# Nanobody mutations against molybdenum cofactor biosynthesis protein MoaE

Target, MoaE: MLVRIQEEPIDYNDLIEKMRNESVGAIVSFLGTVRNTSADIRVSGLEYSSYSEMALRMMGEIAGEAVKRFGITDYAIVHRIGRLGLKEDSVAVCVASPHRREGFRACEFIIDSIKEKVPIWKKDIAENGEEKWRN

Starting nanobody, numbered sequentially along the chain: EVQLVESGGGVVQPGGSLRLSCVASRIIDSFNFAAWYRQTPGNQRDWLATINPRGSTFYADSVKGRFTVSRDNAKNTVYLQMNSLRPEDTALYYCRDLKRGYWGQGTLVTVSS

Modelled complex:
């Protein structure tokens, strides 16, 4: 079980491999990636910031609620901060469960809750170099 | 400069209630993530509750069920409703804008008979 905020790129394959065991029948994951558009403008990248101690606690509580509601057996949540370029992974949410339905439900619940509740802010870096906070 | 102003503190008996307010001024036209903290002499500020721009709330275990954070965006104000107050709730209470890092001056709550 892992919740992390980091500047470094996410080692997605490592997260997945650490969840394998004999009781796991599904591993479901979401990757948020940086696109070349944001709110109808073209961007060359994004910058993420967070109130990290609070964000870690909230993500931990969200994951704990997912365990209670859906009965998943393992999770990993990694969100990046700092400047990210196009195609880079900004967030990974991985869940392990006996069966696929609870895995899909838990993964969606976790990422939706993070985007709704957690103090992580996103700043667009326009192609011309102008920067504007999105939230 | 920093323009968060807490109010509503005072003296209350155990089991009583108080409602604190935190008003943001012109420099901070609206709260983003707002949080309440408290501090006793000689200690660091303890986080109590957070409310996000959409009204979603998050609480420390020590106050869950007793304290409620809310916001009124039209008034640029965040509230802390404190119920079932105990002597250990006696502290200086602060609000904070988490995105910008601003603190208010604090308002004193004393729970005593």
């Amino acid at each position: 079980m892992l919740v992390r905020i980091q500047e470094e790129p996410i080692d997605y394959n490592d997260l997945i491999e650490k969840m394998r065991n004999e009781s796991v029948g599904a591993i479901v994951s979401f990757l948020g990636t940086v696109r070349n558009t944001s709110a109808d403008i073209r961007v060359s990248g994004l910058e993420y910031s967070s109130y990290s101690e609070m964000a870690l606690r909230m993500m931990g509580e969200i994951a704990g609620e997912a365990v209670k509601r859906f009965g998943i057996t393992d999770y990993a949540i990694v969100h990046r901060i700092g400047r990210l370029g196009l195609k880079e992974d900004s967030v990974a949410v991985c869940v392990a469960s006996p069966h696929r339905r609870e895995g899909f439900r838990a993964c969606e619940f976790i990422i939706d809750s993070i985007k709704e509740k957690v103090p992580i802010w996103k700043k667009d870096i326009a192609e011309n170099g102008e920067e504007k906070w999105r939230n | 400069e920093v323009q968060l102003v807490e109010s509503g503190g005072g003296v209350v008996q155990p089991g009583g209630s108080l409602r604190l307010s935190c008003v943001a001024s012109r420099i901070i036209d609206s709260f983003n993530f707002a949080a309440w903290y408290r501090q006793t002499p000689g200690n660091q500020r303890d986080w109590l509750a957070t409310i996000n721009p959409r009204g979603s709330t998050f609480y420390a275990d020590s106050v869950k069920g007793r304290f409620t954070v809310s916001r009124d965006n039209a008034k640029n104000t965040v509230y802390l409703q404190m119920n079932s107050l105990r002597p250990e709730d006696t502290a200086l209470y602060y609000c904070r804008d988490l995105k910008r890092g601003y603190w208010g001056q604090g308002t004193l709550v004393t729970v005593s008979s």

All structures and outcomes described here came from computational prediction, and none was measured in an experiment.

## T50S

The T50S mutation in the nanobody's CDR2 was predicted to weaken binding relative to the starting design. T50 had rested against M58, on a helix of the target, whereas the serine mutant could not be placed on MoaE with confidence. Serine keeps threonine's hydroxyl but lacks its methyl group, so the loss probably reflected less nonpolar surface against the methionine. The starting design remained the incumbent.

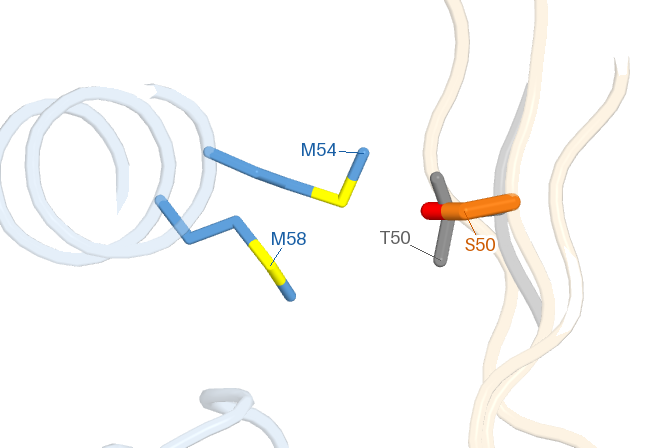
T50S beside target M54 and M58, with the old side chain in gray, the new one in orange and the target's residues in blue. Each close-up shows one of several predicted models, with close polar atoms joined by dashes; a bond that most other predictions lack is treated as absent in the text.

## R96K

At the base of CDR3, R96K was predicted to strengthen binding. The arginine had formed a hydrogen bond with Y51, in a target loop, and the lysine did the same. Lysine keeps the positive charge on a smaller end group, which may have been easier to accommodate, but the contacts themselves did not explain the gain. This mutant became the incumbent.

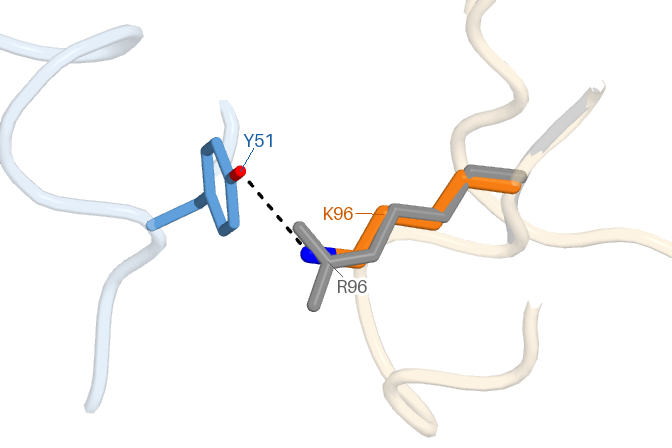
R96K shown with target Y51.

## N32D, S56Y and R100Y

Combining N32D in CDR1, S56Y in CDR2 and R100Y in CDR3 was predicted to strengthen binding over the incumbent. D32 kept the asparagine's hydrogen bond to target W121 and also lay against that residue. Y56 settled onto target K117, which the serine had only grazed, and Y100 brushed target W133 where the arginine had made no lasting contact.

Elsewhere, the nanobody's N52 gained a hydrogen bond to the backbone of K117. Its R54 lost a salt bridge with target E116, and its K99 lost a hydrogen bond to the backbone of target N135. A carboxylate is a good hydrogen-bond acceptor, and an aromatic ring can lie along a lysine's hydrocarbon stem, so there was more than one plausible source for the gain. All three mutations were carried forward, without separate credit to any.

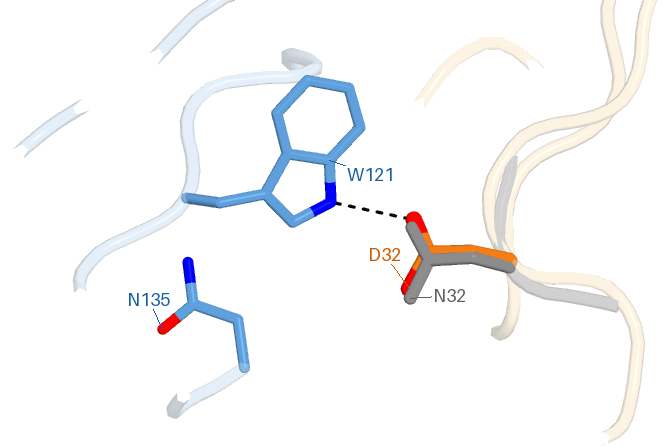
N32D next to target W121 and N135.

## Y56S and K96R

Reverting two positions with Y56S and K96R was predicted to weaken binding sharply. S56 made only glancing contact with target K117, and the nanobody's N52 lost its hydrogen bond to that residue's backbone. R96 still bonded to target Y51, as the lysine had. The visible damage therefore lay around K117, although giving up the previously favored lysine could also have contributed. The incumbent kept Y56 and K96.

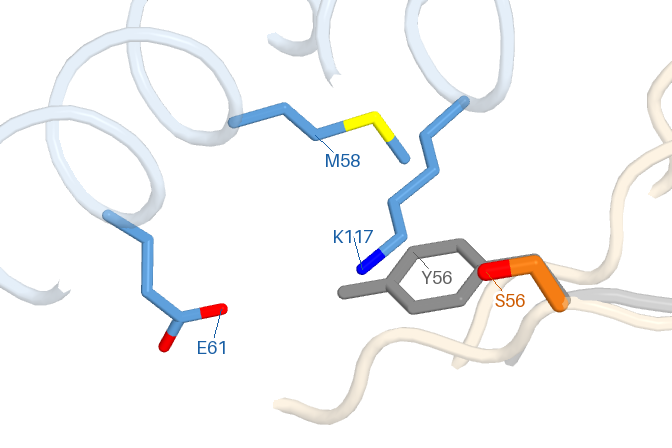
Y56S among target M58, E61 and K117.

## F33V, R54M and Y56V

A large drop in binding strength was predicted for the mutant carrying F33V in CDR1 with R54M and Y56V in CDR2. In the incumbent, F33 had lain across target K117, V118, P119 and W121, while R54 leaned on target E116 and Y56 on K117. The mutant had no reliable bound arrangement. Two aromatic rings had given way to short, branched side chains and a positive charge beside a glutamate was gone, but their effects could not be separated. None of the mutations was kept.

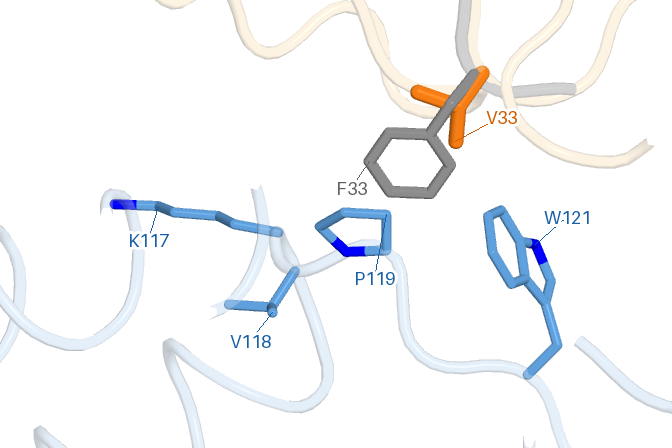
F33V, overlaid on the incumbent's pose, with target K117, V118, P119 and W121.

## D32Q, F58H and K99G

D32Q, F58H and K99G, spread over all three CDRs, were together predicted to weaken binding greatly. D32 had bonded to and rested on target W121, the nanobody's F58 had met the target's M58, and K99 had lain against target W121 and W133. No dependable complex emerged for the mutant. Histidine is more polar than phenylalanine, glutamine is longer than aspartate and uncharged, and glycine offers no side chain to the tryptophans. Any of these could have mattered, and the incumbent stood.

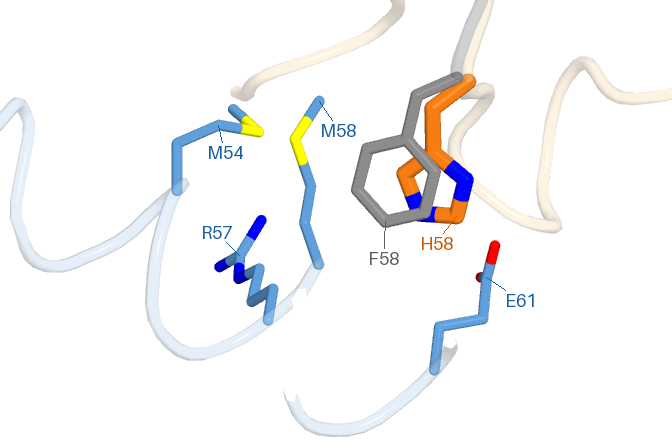
F58H, superimposed on the incumbent's pose, beside target M54, R57, M58 and E61.

## F33M, T50N and N52M

The mutant with F33M, T50N and N52M was predicted to bind far more weakly than the incumbent. The mutations replaced the ring covering target K117 through P119 and W121, the threonine against target M58, and the asparagine bonded to the backbone of target E116 and K117. The mutant's position on MoaE was too uncertain to read new contacts. Methionine cannot reproduce an amide's hydrogen bonds, which offered one possible explanation among several. The set was discarded.

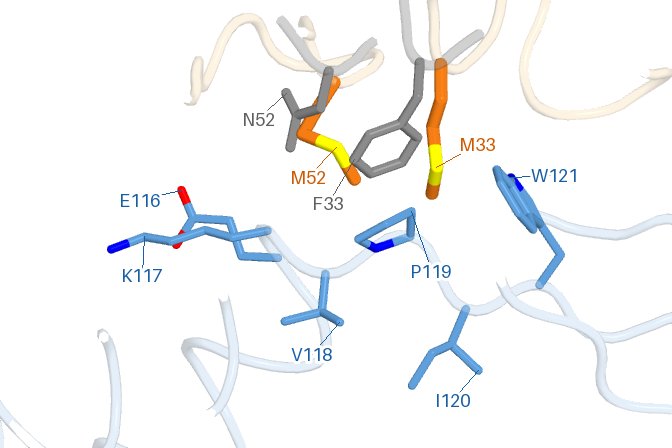
F33M and N52M along the target stretch from E116 to W121.

## F33S

On its own, F33S was predicted to weaken binding severely. The phenylalanine had spanned target K117, V118, P119 and W121, where a helix runs through a loop into a strand, and with serine there was no trustworthy pose. A small hydroxyl side chain cannot cover such a broad, largely nonpolar patch. Because nothing else had changed, the result pointed to F33 as an anchor, and it was retained.

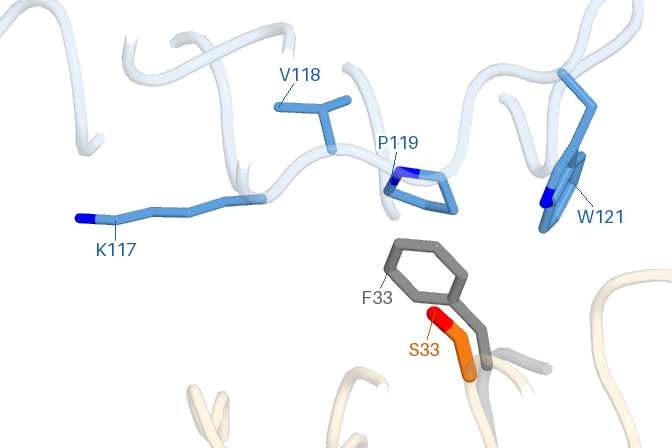
F33S facing target K117, V118, P119 and W121.

## Y56H, L98Q and Y100L

Binding was predicted to weaken markedly when Y56H in CDR2 was combined with L98Q and Y100L in CDR3. Y56 had rested on target K117 and L98 on target Y51, while Y100 had only skimmed target W133. The mutant could not be positioned reliably. A smaller ring at 56 and a polar amide at 98 may each have cost nonpolar contact, though no single mutation could be blamed. The incumbent was unchanged.

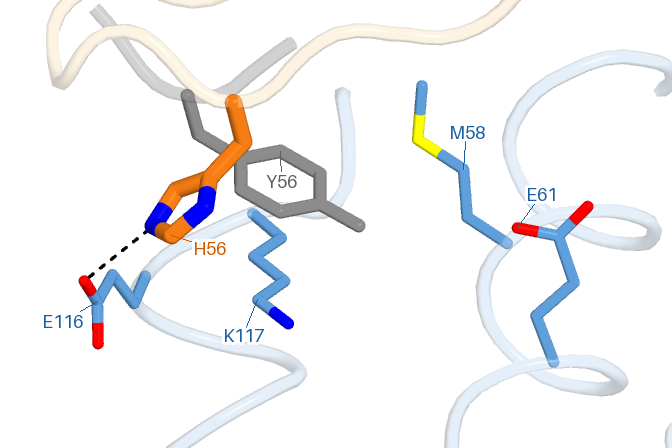
Y56H with target M58, E61, E116 and K117.

## N52G

Removing a CDR2 side chain with N52G was predicted to weaken binding. N52 had hydrogen-bonded to the backbone of target E116 and K117, and glycine held no persistent contact with the target. Backbone carbonyls near the end of a helix often lack partners within it, so the asparagine's amide was probably well placed to satisfy them. N52 stayed.

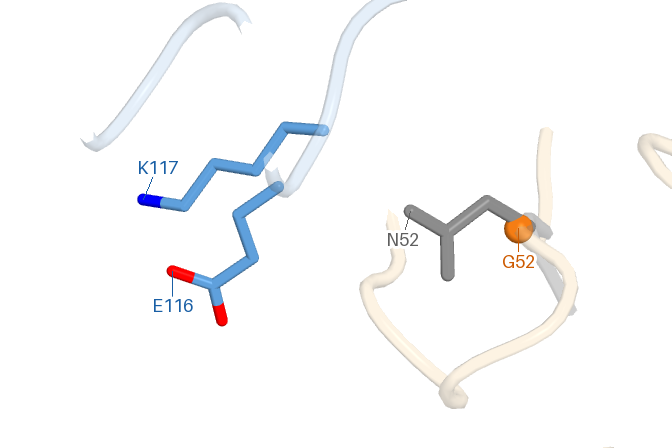
N52G near target E116 and K117.

## F33G, F58E and K96Q

Together, F33G, F58E and K96Q were predicted to weaken binding drastically. The mutant lost the ring that had covered target P119 and its neighbors, placed a carboxylate where a ring had met target M58, and neutralized the lysine bonded to target Y51. It yielded no credible complex. Given the F33S result, glycine at 33 might have been enough to cause this, so little could be learned about the other two positions. All three were dropped.

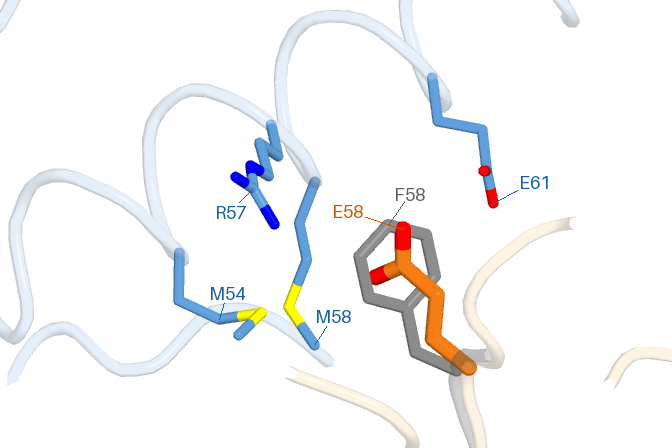
F58E, laid over the incumbent's pose, with target M54, R57, M58 and E61.

## T50L and K99R

The pairing of T50L in CDR2 and K99R in CDR3 was predicted to strengthen binding. Where threonine had reached only target M58, leucine lay against both M54 and M58, neighbors on one face of the helix. R99 kept the lysine's contact with target W121, gave up the one with W133, and formed a hydrogen bond to the backbone of target R134.

Leucine is a natural match for methionines, and arginine can rest on a tryptophan while donating hydrogen bonds, so either could have helped. This double mutant became the incumbent.

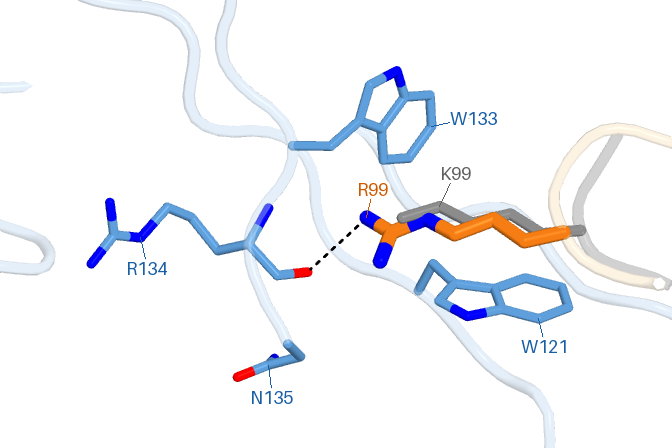
K99R beside target W121, W133, R134 and N135.

## L98F

Enlarging a CDR3 side chain with L98F was predicted to weaken binding substantially. The phenylalanine kept the leucine's contact with target Y51 and also reached target W121, but the nanobody's R99 lost its own contact with W121. The ring may have crowded out its neighbor, in which case the added contact came at the expense of a more useful one. L98 was kept.

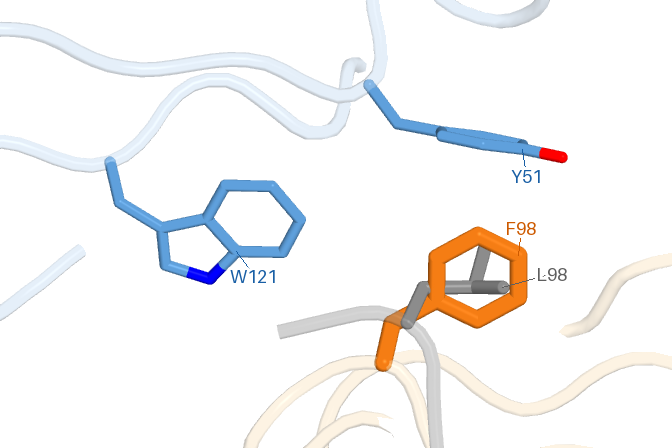
L98F with target Y51 and W121.

## Y56S

Made alone on the incumbent, Y56S was predicted to weaken binding. Y56 had been lying against both M58 and K117 of the target, while serine scarcely reached K117. Once again, the nanobody's N52 lost its hydrogen bond to the K117 backbone. This suggested that the tyrosine both supplied contact surface and helped seat CDR2 for N52. The tyrosine remained.

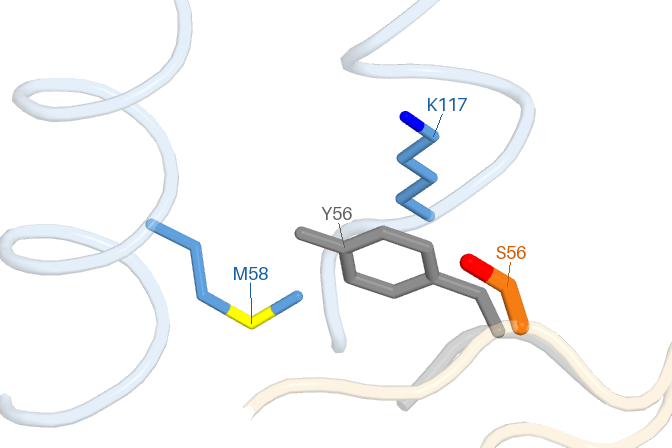
Y56S alongside target M58 and K117.

## N52Q

Although it added only a methylene group, N52Q was predicted to weaken binding heavily. The asparagine had bonded to the backbone of target E116 and K117, but the glutamine mutant had no convincing placement. Since the amide was preserved, its reach probably mattered: a target's backbone has little freedom to adjust to a longer side chain. This was a larger setback than glycine, and the incumbent kept N52.

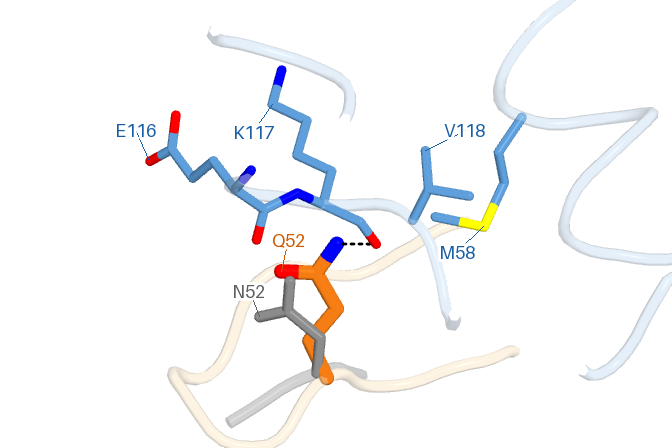
N52Q near target M58, E116, K117 and V118.

## F33M

As a single mutation, F33M was predicted to weaken binding by a wide margin. Methionine held on to target P119 but lost the ring's contacts with K117, V118 and W121. The nanobody's N52 also lost its bond to the K117 backbone, and a new contact between its R99 and target W133 did not compensate. Hydrophobicity alone was apparently insufficient, and the patch seemed to need a broad, flat ring. F33 was left in place.

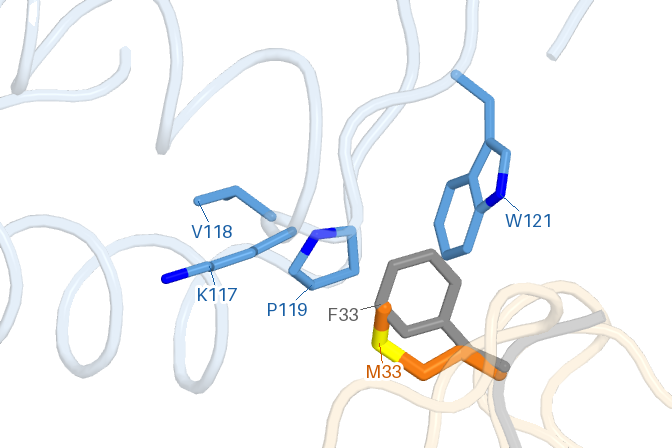
F33M against target K117, V118, P119 and W121.

## L50E and R99N

With L50E and R99N, binding was predicted to become much weaker. L50 had covered target M54 and M58, and R99 had rested on target W121 while bonding to the R134 backbone. No bound arrangement could be assigned confidently to the mutant. Burying a carboxylate against methionines would be costly, and asparagine was probably too short to do both of arginine's jobs, but the pair left the cause unresolved. Neither was adopted.

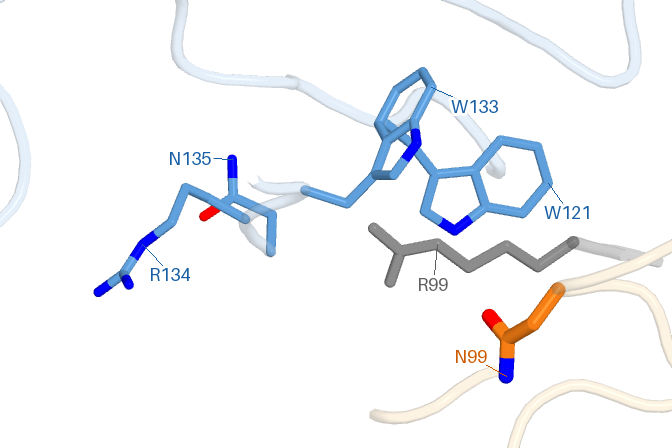
R99N, placed on the incumbent's pose, with target W121, W133, R134 and N135.

## L50S

The L50S mutation was predicted to weaken binding. Leucine had lain against target M54 and M58, whereas serine only brushed M54. The nanobody's F33 picked up contact with M58 while losing K117 and W121, as though it had shifted toward the vacated space. Along with T50S, this suggested that nonpolar bulk at 50 covered the methionines, and here it may also have held F33 in position. The incumbent kept L50.

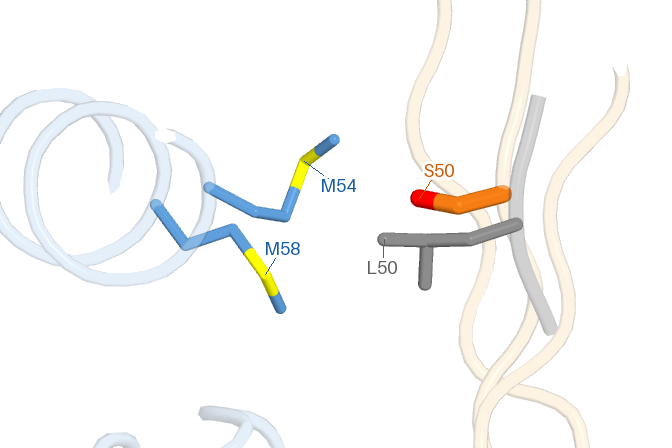
L50S next to target M54 and M58.

## The final design and what the predictions favored

The best design was the incumbent established by T50L and K99R: EVQLVESGGGVVQPGGSLRLSCVASRIIDSFDFAAWYRQTPGNQRDWLALINPRGYTFYADSVKGRFTVSRDNAKNTVYLQMNSLRPEDTALYYCKDLRYGYWGQGTLVTVSS

It carried N32D, T50L, S56Y, R96K, K99R and R100Y, and was predicted to bind much more strongly than the starting nanobody, with moderate confidence in the modelled interface.

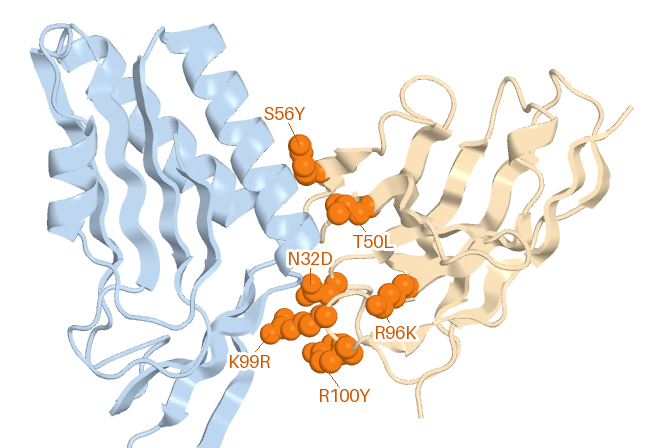
The whole final complex, with MoaE in pale blue, the nanobody in pale orange and the side chains that differ from the start as orange spheres.

Along the target's E116 to W121 stretch, the predictions favored the nanobody's aromatic F33 over the nonpolar patch, a short amide at 52 for the E116 and K117 backbone, and tyrosine at 56 spanning K117 and M58. Binder D32 bonded to W121 and binder R54 to the E116 backbone, though neither position was mutated alone.

On the target helix bearing M54 and M58, the favored surface was hydrophobic, supplied by the nanobody's L50, F58 and framework W47. Target Y51 was met by binder L98 and a hydrogen bond from framework Y37, while binder R99 linked target W121 to the R134 backbone. Lysine was preferred to arginine at binder position 96, although its bond to Y51 was not among the final contacts.

The predictions argued against removing the ring at binder position 33, deleting or lengthening the side chain at 52, putting serine at 50 or 56, and enlarging 98 to phenylalanine. They favored nonpolar side chains sized to each patch, with hydrogen-bond donors of the right length to meet the target's backbone.